An arginine on a helix of the target, an AraC family transcriptional regulator from Sphingobacteriaceae, marks this binding site, with a glutamate on one side and a largely nonpolar patch on the other. All structures and binding outcomes here are computer predictions, and none is measured.

Target sequence: MLKAAKILEEQMTQKFPGVNALATSVQVSPSKLKRDFKKEHGLTPLEYFRTRQIIYITGMLNGRQKTIKELAMMLGFKKISAFSVWYRKISGTDII

Starting minibinder, 86 residues: SEEELFKKLVKNFNPEEQKVIRENKEEFIKIIREAKKNKWSSKEIRKKVEELMEKLKKQYPSVKKKDFRLIAVEHARIIRLSIANQ

The predicted pose of the binder on its target:
Amino acid sequence: MLKAAKILEEQMTQKFPGVNALATSVQVSPSKLKRDFKKEHGLTPLEYFRTRQIIYITGMLNGRQKTIKELAMMLGFKKISAFSVWYRKISGTDII
Amino acid sequence: SEEELFKKLVKNFNPEEQKVIRENKEEFIKIIREAKKNKWSSKEIRKKVEELMEKLKKQYPSVKKKDFRLIAVEHARIIRLSIANQ
């Protein structure tokens, strides 16, 4: 399951790859992936992916390494307002 | 070092969460150090990290439960990666 978590971290600026694709990448069934990933990490693969996205965005803003506009563009948002709404939805916190 | 891992943990959170983590630095570092020394499993790491989070929830009732979940996940991740690199 460390390999599956690494894949999710490497792809966190892209769309969630899906449980089936992730399971194929680490050569296990989708059912085994879900069980073993939750046992190892305490989260579903999707929850882990969202956590990595939140932590990445927060770290980049705190370190002033990326602007809100740059992060929105990297994550595929056409409008900063759409990115801000999405971030609040997944994190429960307004973007700053 | 455990100090450097602690700094990496803190920088990834908003100011309210950073205050919680910094005010309890020794407890966060103690878990990192003990987990590395004893090469704790992921289950043992989660147990100890969650015990700390439950204590902190009582001390900081204004902090959202979701924010404690984020802290716990990152604390555990940093520890697991540190053990894997030994």

The binder's helix 4 meets that arginine, target Arg52, with Glu74 and Arg77, while its Leu70 and Val73 cover the patch. Helix 3 lies against target residues 39 to 42, and the end of helix 1 and the following loop reach target Asn62. Each trial alters the baseline, the best design so far.

Trial 1, R77I in helix 4, is predicted to be strongly deleterious. Arg77 lies against target Glu9 and Arg52 and forms a salt bridge with the former. The variant has no reliable pose, but short, branched isoleucine probably cannot span that distance.

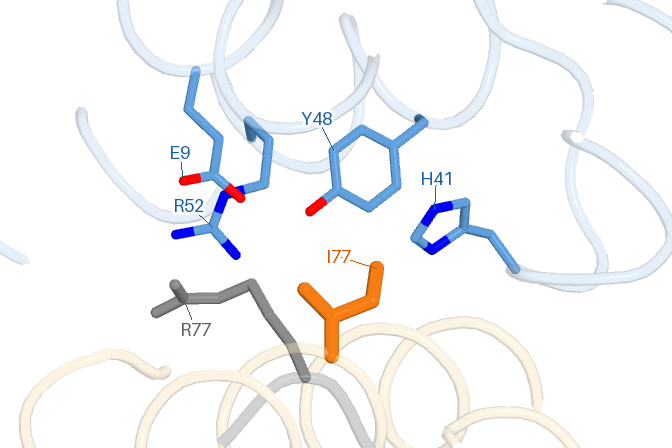
R77I is overlaid on the earlier pose near target Glu9 and Arg52, with the old side chain gray, the new one orange and target residues blue. In every panel, a dashed line is a polar contact in that particular model; some don't hold up in repeat predictions, and the text doesn't count them.

Trial 2, N12V in the loop after helix 1, is predicted to be neutral. Valine rests on target Ile55 as asparagine does, so this contact seems not to need an amide.

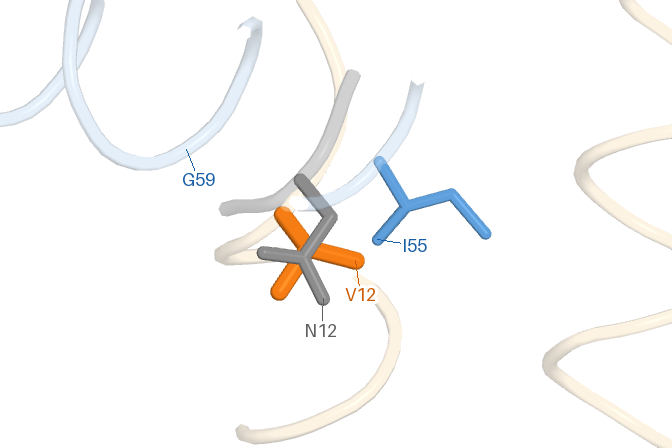
N12V is shown beside target Ile55 and Gly59.

With F13Y/R46T/V73T in trial 3, predicted affinity falls. In the baseline, the backbone of loop residue Phe13 hydrogen-bonds to target Asn62, Arg46 in helix 3 bonds to the backbone of target Lys39 and Glu40, and Val73 touches target Leu43 and Thr51. The variant cannot be placed with confidence, and no single change can be blamed.

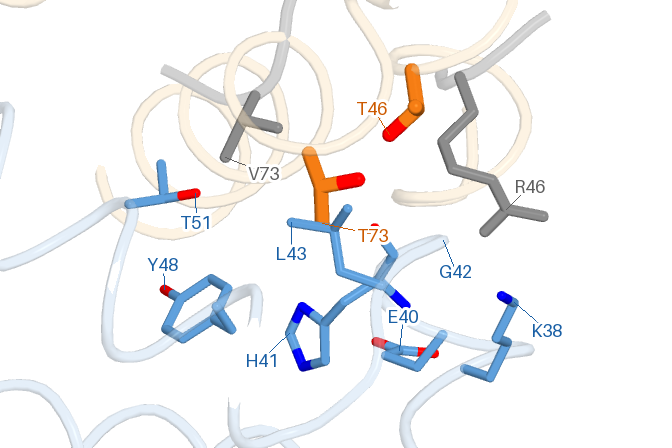
V73T and R46T are overlaid on the earlier pose near target Glu40, Leu43 and Thr51.

Trial 4, K43E in helix 3, is predicted to improve binding and becomes the baseline. Lys43 has no stable contact, whereas glutamate settles against target Lys39, plausibly because attraction replaces repulsion. Binder Arg80 gains a salt bridge to target Glu9 and a hydrogen bond to target Tyr48, while Arg77 loses its salt bridge and Ser42 its hold on target Glu40.

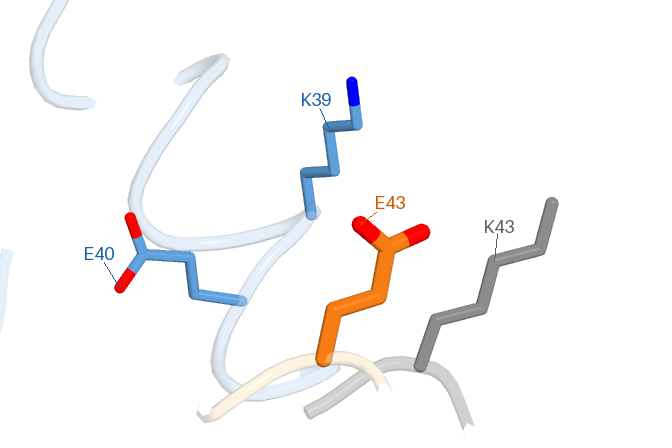
K43E is shown with target Lys39 and Glu40.

In trial 5, R69Y in helix 4 is predicted to be harmful. Tyrosine keeps arginine's contact with target Leu43 and adds target Thr51. The cost may lie elsewhere, as binder Glu43, Val73 and Arg80 lose their interactions with target Lys39, Tyr48 and Glu9, respectively.

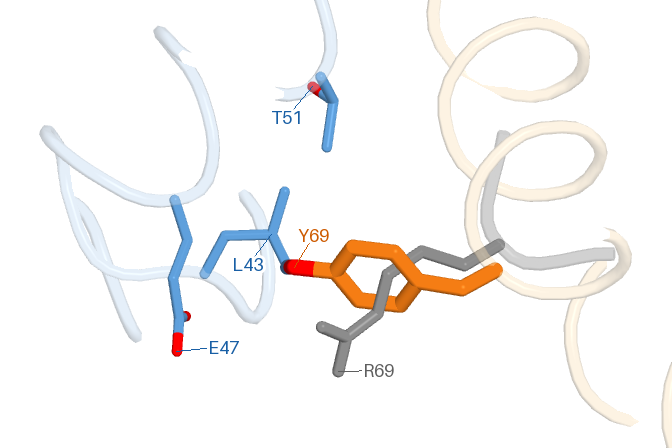
R69Y is shown with target Leu43, Glu47 and Thr51.

Trial 6 applies R77I to the current baseline, and predicted affinity falls sharply. Arg77 now touches target Glu9 and Arg52 without a salt bridge, yet isoleucine still yields no dependable pose. This suggests that reach and packing matter here.

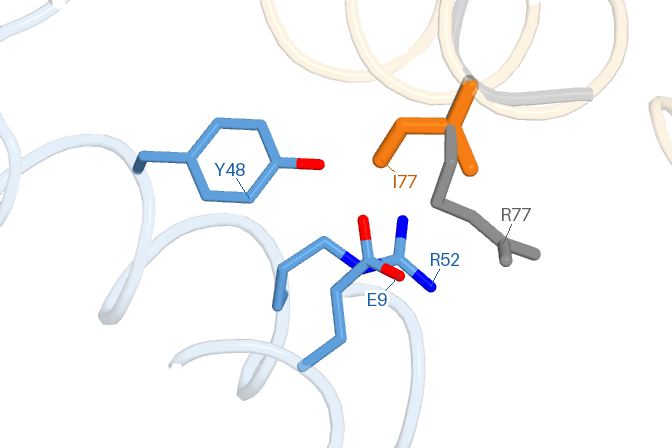
R77I is overlaid on the earlier pose near target Glu9, Tyr48 and Arg52.

Trial 7, R46N/V73E/R80L, is predicted to destabilize the complex severely. It removes the arginines that bond to the target's Lys39 backbone, Glu9 and Tyr48, and puts a charge where valine meets target Leu43 and Tyr48. Any of these could hurt, and the variant's placement is uncertain.

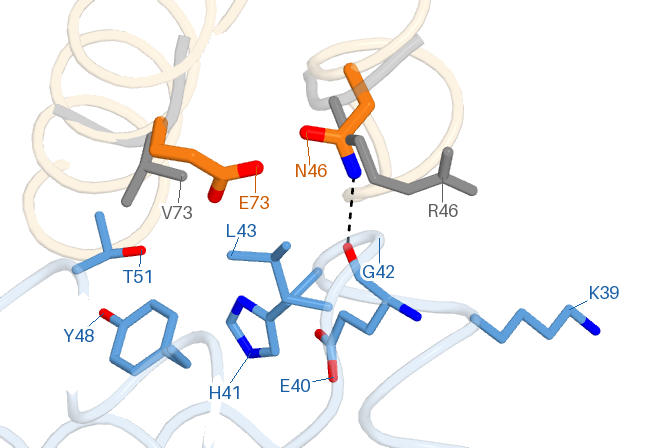
V73E and R46N are shown with target Lys39, His41, Leu43 and Tyr48.

E74W in helix 4, trial 8, is predicted to be very harmful. Glu74 forms a salt bridge with target Arg52 and leans on target Ile55. Tryptophan gives no trustworthy pose, perhaps because it drops the charge while adding bulk.

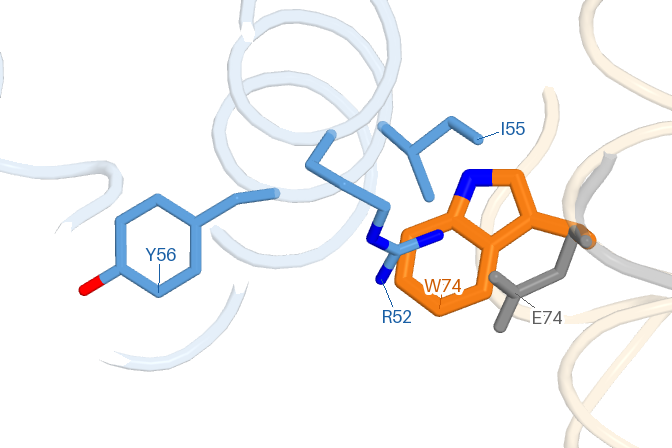
E74W is overlaid on the earlier pose near target Arg52, Ile55 and Tyr56.

Trial 9, I21L in helix 2, leaves predicted affinity about level. Neither side chain engages the target consistently, and the salt bridge from binder Arg80 to target Glu9 disappears at no evident cost.

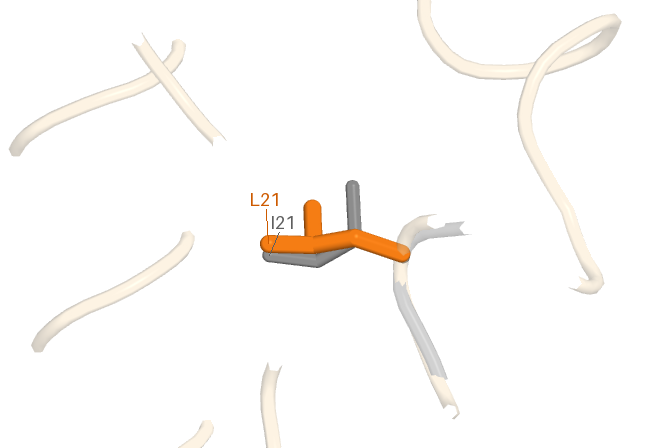
I21L is shown with no target residue close enough to draw.

In trial 10, S42R in helix 3 is predicted to impair binding. Serine only grazes target Leu2 and Glu40, while arginine contacts both and forms a salt bridge with Glu40. However, binder Glu43 and Arg46 let go of target Lys39, and Arg46 of target His41, so the long side chain may disturb its neighbours.

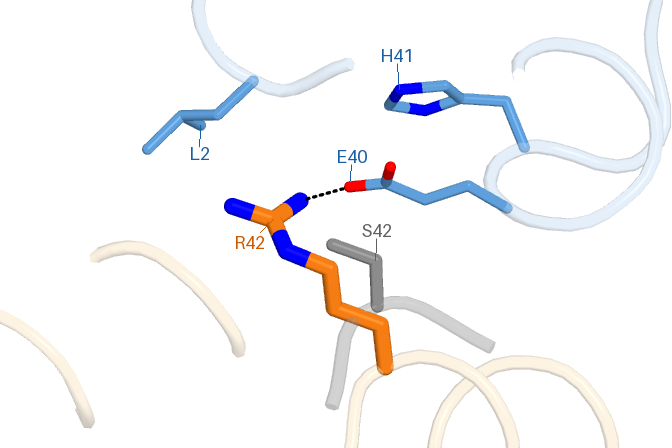
S42R is shown with target Leu2, Glu40 and His41.

Trial 11, E74I, is predicted to be highly deleterious. Isoleucine might suit target Ile55 but cannot pair with target Arg52, and no reliable pose emerges. Nonpolar residues of two different sizes now point to the value of that salt bridge.

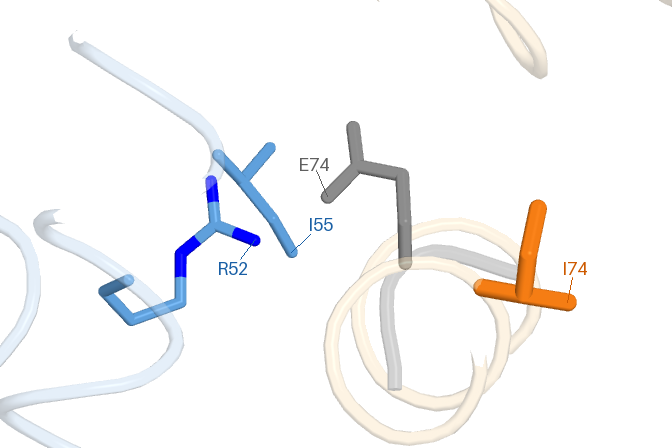
E74I is overlaid on the earlier pose near target Arg52 and Ile55.

K11H in helix 1, trial 12, is predicted to be harmless, with no gain to carry forward. Histidine keeps the backbone hydrogen bond to target Asn62, lies against target Gly59 and Asn62, and bonds to the Gly59 backbone. Meanwhile binder Arg80 loses its salt bridge to target Glu9.

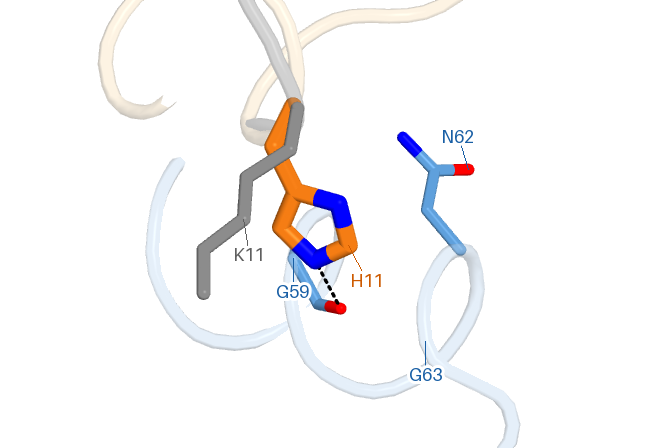
K11H is shown with target Gly59, Asn62 and Gly63.

With R77Y in trial 13, predicted affinity rises, and the change joins the baseline. Tyrosine retains the contacts with target Glu9 and Arg52 without holding a positive charge beside Arg52. Its ring probably supplies the reach that isoleucine lacks while relieving the repulsion.

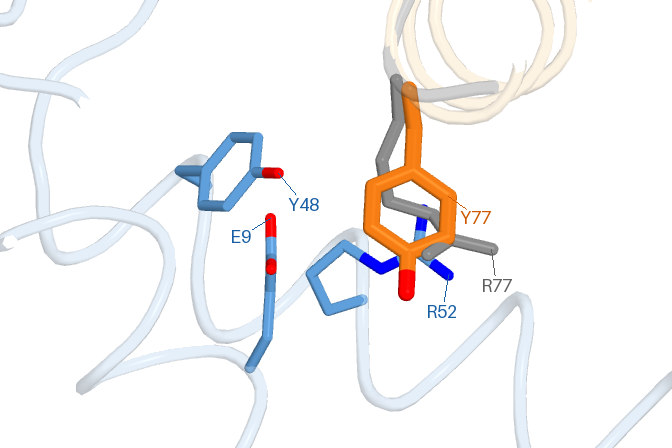
R77Y is shown with target Glu9, Tyr48 and Arg52.

Trial 14, N12G, is predicted to destabilize the complex. Asparagine rests on target Ile55, as valine did, but glycine merely brushes that surface. Lost packing or a looser loop may outweigh the contacts gained by binder Lys11, Ser42 and Leu70.

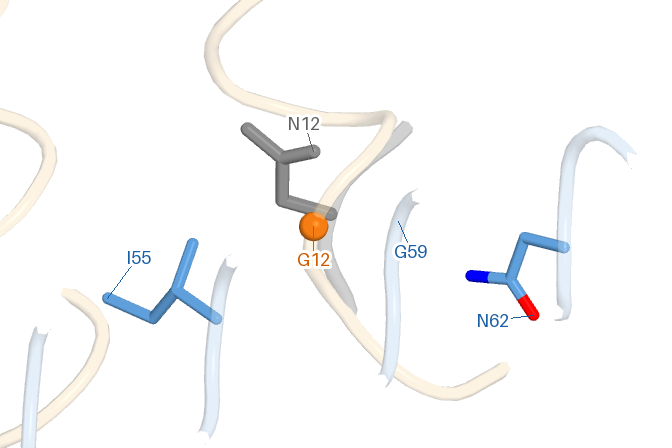
N12G is shown with target Ile55, Gly59 and Asn62.

In trial 15, S42E is predicted to be deleterious. Like serine, glutamate hardly reaches target Leu2, Glu40 and His41, while binder Glu43 parts from target Lys39 and Arg80 from target His41. Larger residues of either charge thus unsettle Glu43, suggesting that size matters here.

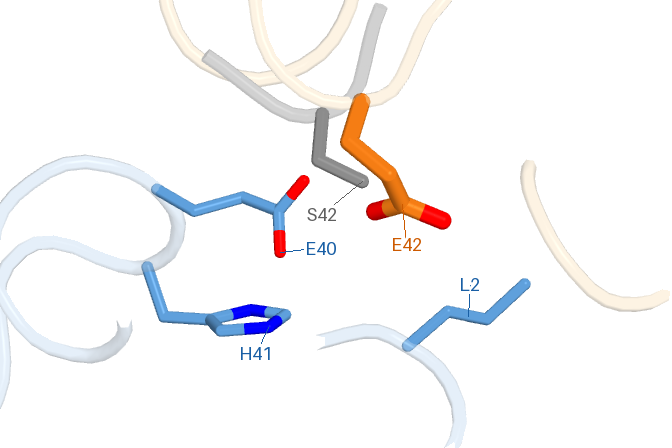
S42E is shown with target Leu2, Glu40 and His41.

Trial 16, Q59K in helix 3, is predicted to be neutral. Neither glutamine nor lysine makes a lasting contact with the target, and the baseline stands.

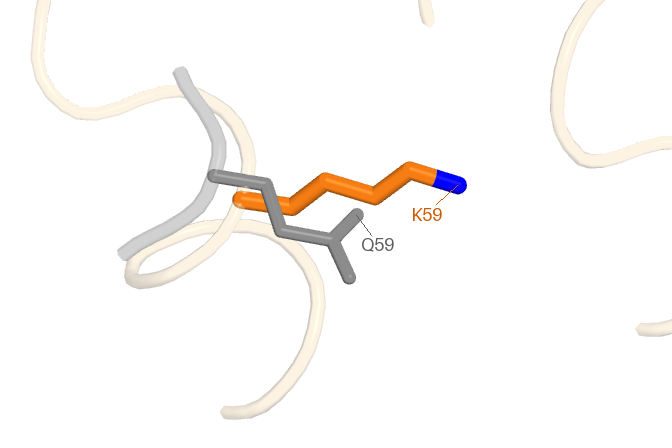
Q59K is shown with no target residue near enough to draw.

F13L in the loop, trial 17, is predicted to be beneficial and is kept. Its backbone hydrogen bond to target Asn62 persists, so direct contacts do not explain the gain. Binder Asn12 now meets target Gly59 and Leu70 meets target Ile55, which may reflect better seating.

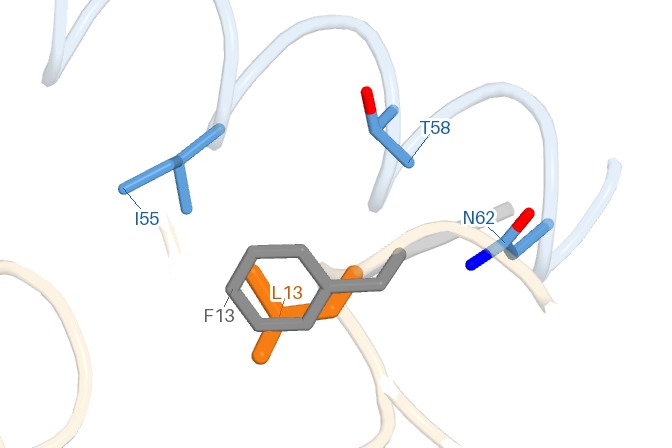
F13L is shown with target Ile55, Thr58 and Asn62.

Trial 18, N12G/E17Q/L70I, is predicted to stabilize the complex, and all three changes enter the baseline. Gly12 gives up close contact with target Ile55 and Gly59, and position 17 in helix 2 still has no steady partner. Ile70 keeps target Ile55 and trades target Ile54 for Ser91. Binder Lys11 gains a hydrogen bond to target Gln65, Lys64 bonds to the backbone of target Gly92, and Lys66 meets target Ser91. No one change can be credited, and N12G alone was unfavorable on an earlier baseline.

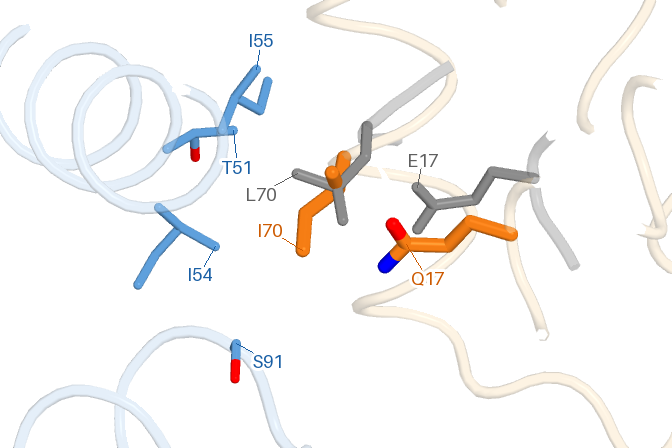
L70I and E17Q are shown with target Thr51, Ile54, Ile55 and Ser91.

In trial 19, K64M in the loop before helix 4 is predicted to impair binding greatly. Methionine has a similar length but lacks the amine that can bond to the backbone of target Gly92. Losing that bond is a plausible cause, though the variant's pose is too uncertain to confirm it.

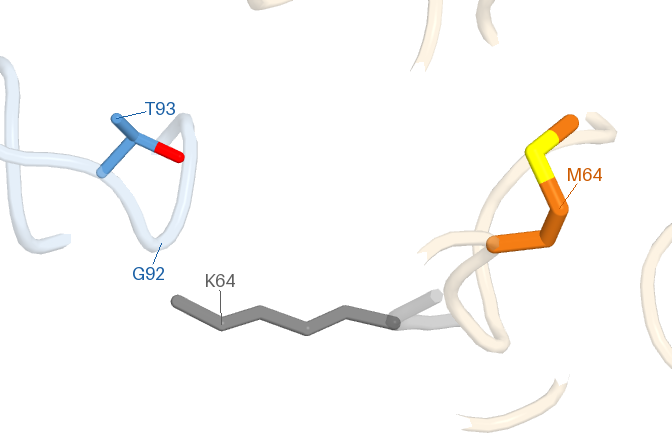
K64M is overlaid on the earlier pose near target Gly92 and Thr93.

The best design is the baseline from trial 18, carrying N12G/F13L/E17Q/K43E/L70I/R77Y. Its interface is modelled with confidence, and it is predicted to bind far better than the start.

Final sequence: SEEELFKKLVKGLNPEQQKVIRENKEEFIKIIREAKKNKWSSEEIRKKVEELMEKLKKQYPSVKKKDFRIIAVEHAYIIRLSIANQ

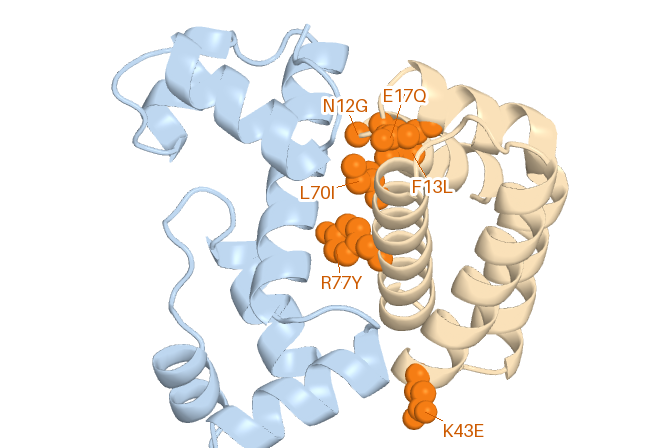
The final complex is shown with the target pale blue, the binder pale orange and side chains that differ from the start as orange spheres.

The predictions favor a binder whose helix 4 complements target Arg52, with glutamate at 74 for the salt bridge and a large, uncharged tyrosine at 77. Nearby, compact nonpolar Ile70 and Val73 cover target Ile55, Leu43 and Tyr48, and Arg80 reaches target Glu9, although these three binder positions are never varied alone. Helix 3 does best with a small serine at 42 and glutamate at 43 facing target Lys39, alongside Arg46 on the target backbone. In the loops, the predictions favor leucine at 13 by target Asn62 and lysine at 64 by target Gly92. They disfavor nonpolar replacements at 74 or 64, isoleucine at 77, tyrosine at 69 and larger charged residues at 42, and they warn against adding a local contact at the expense of established ones.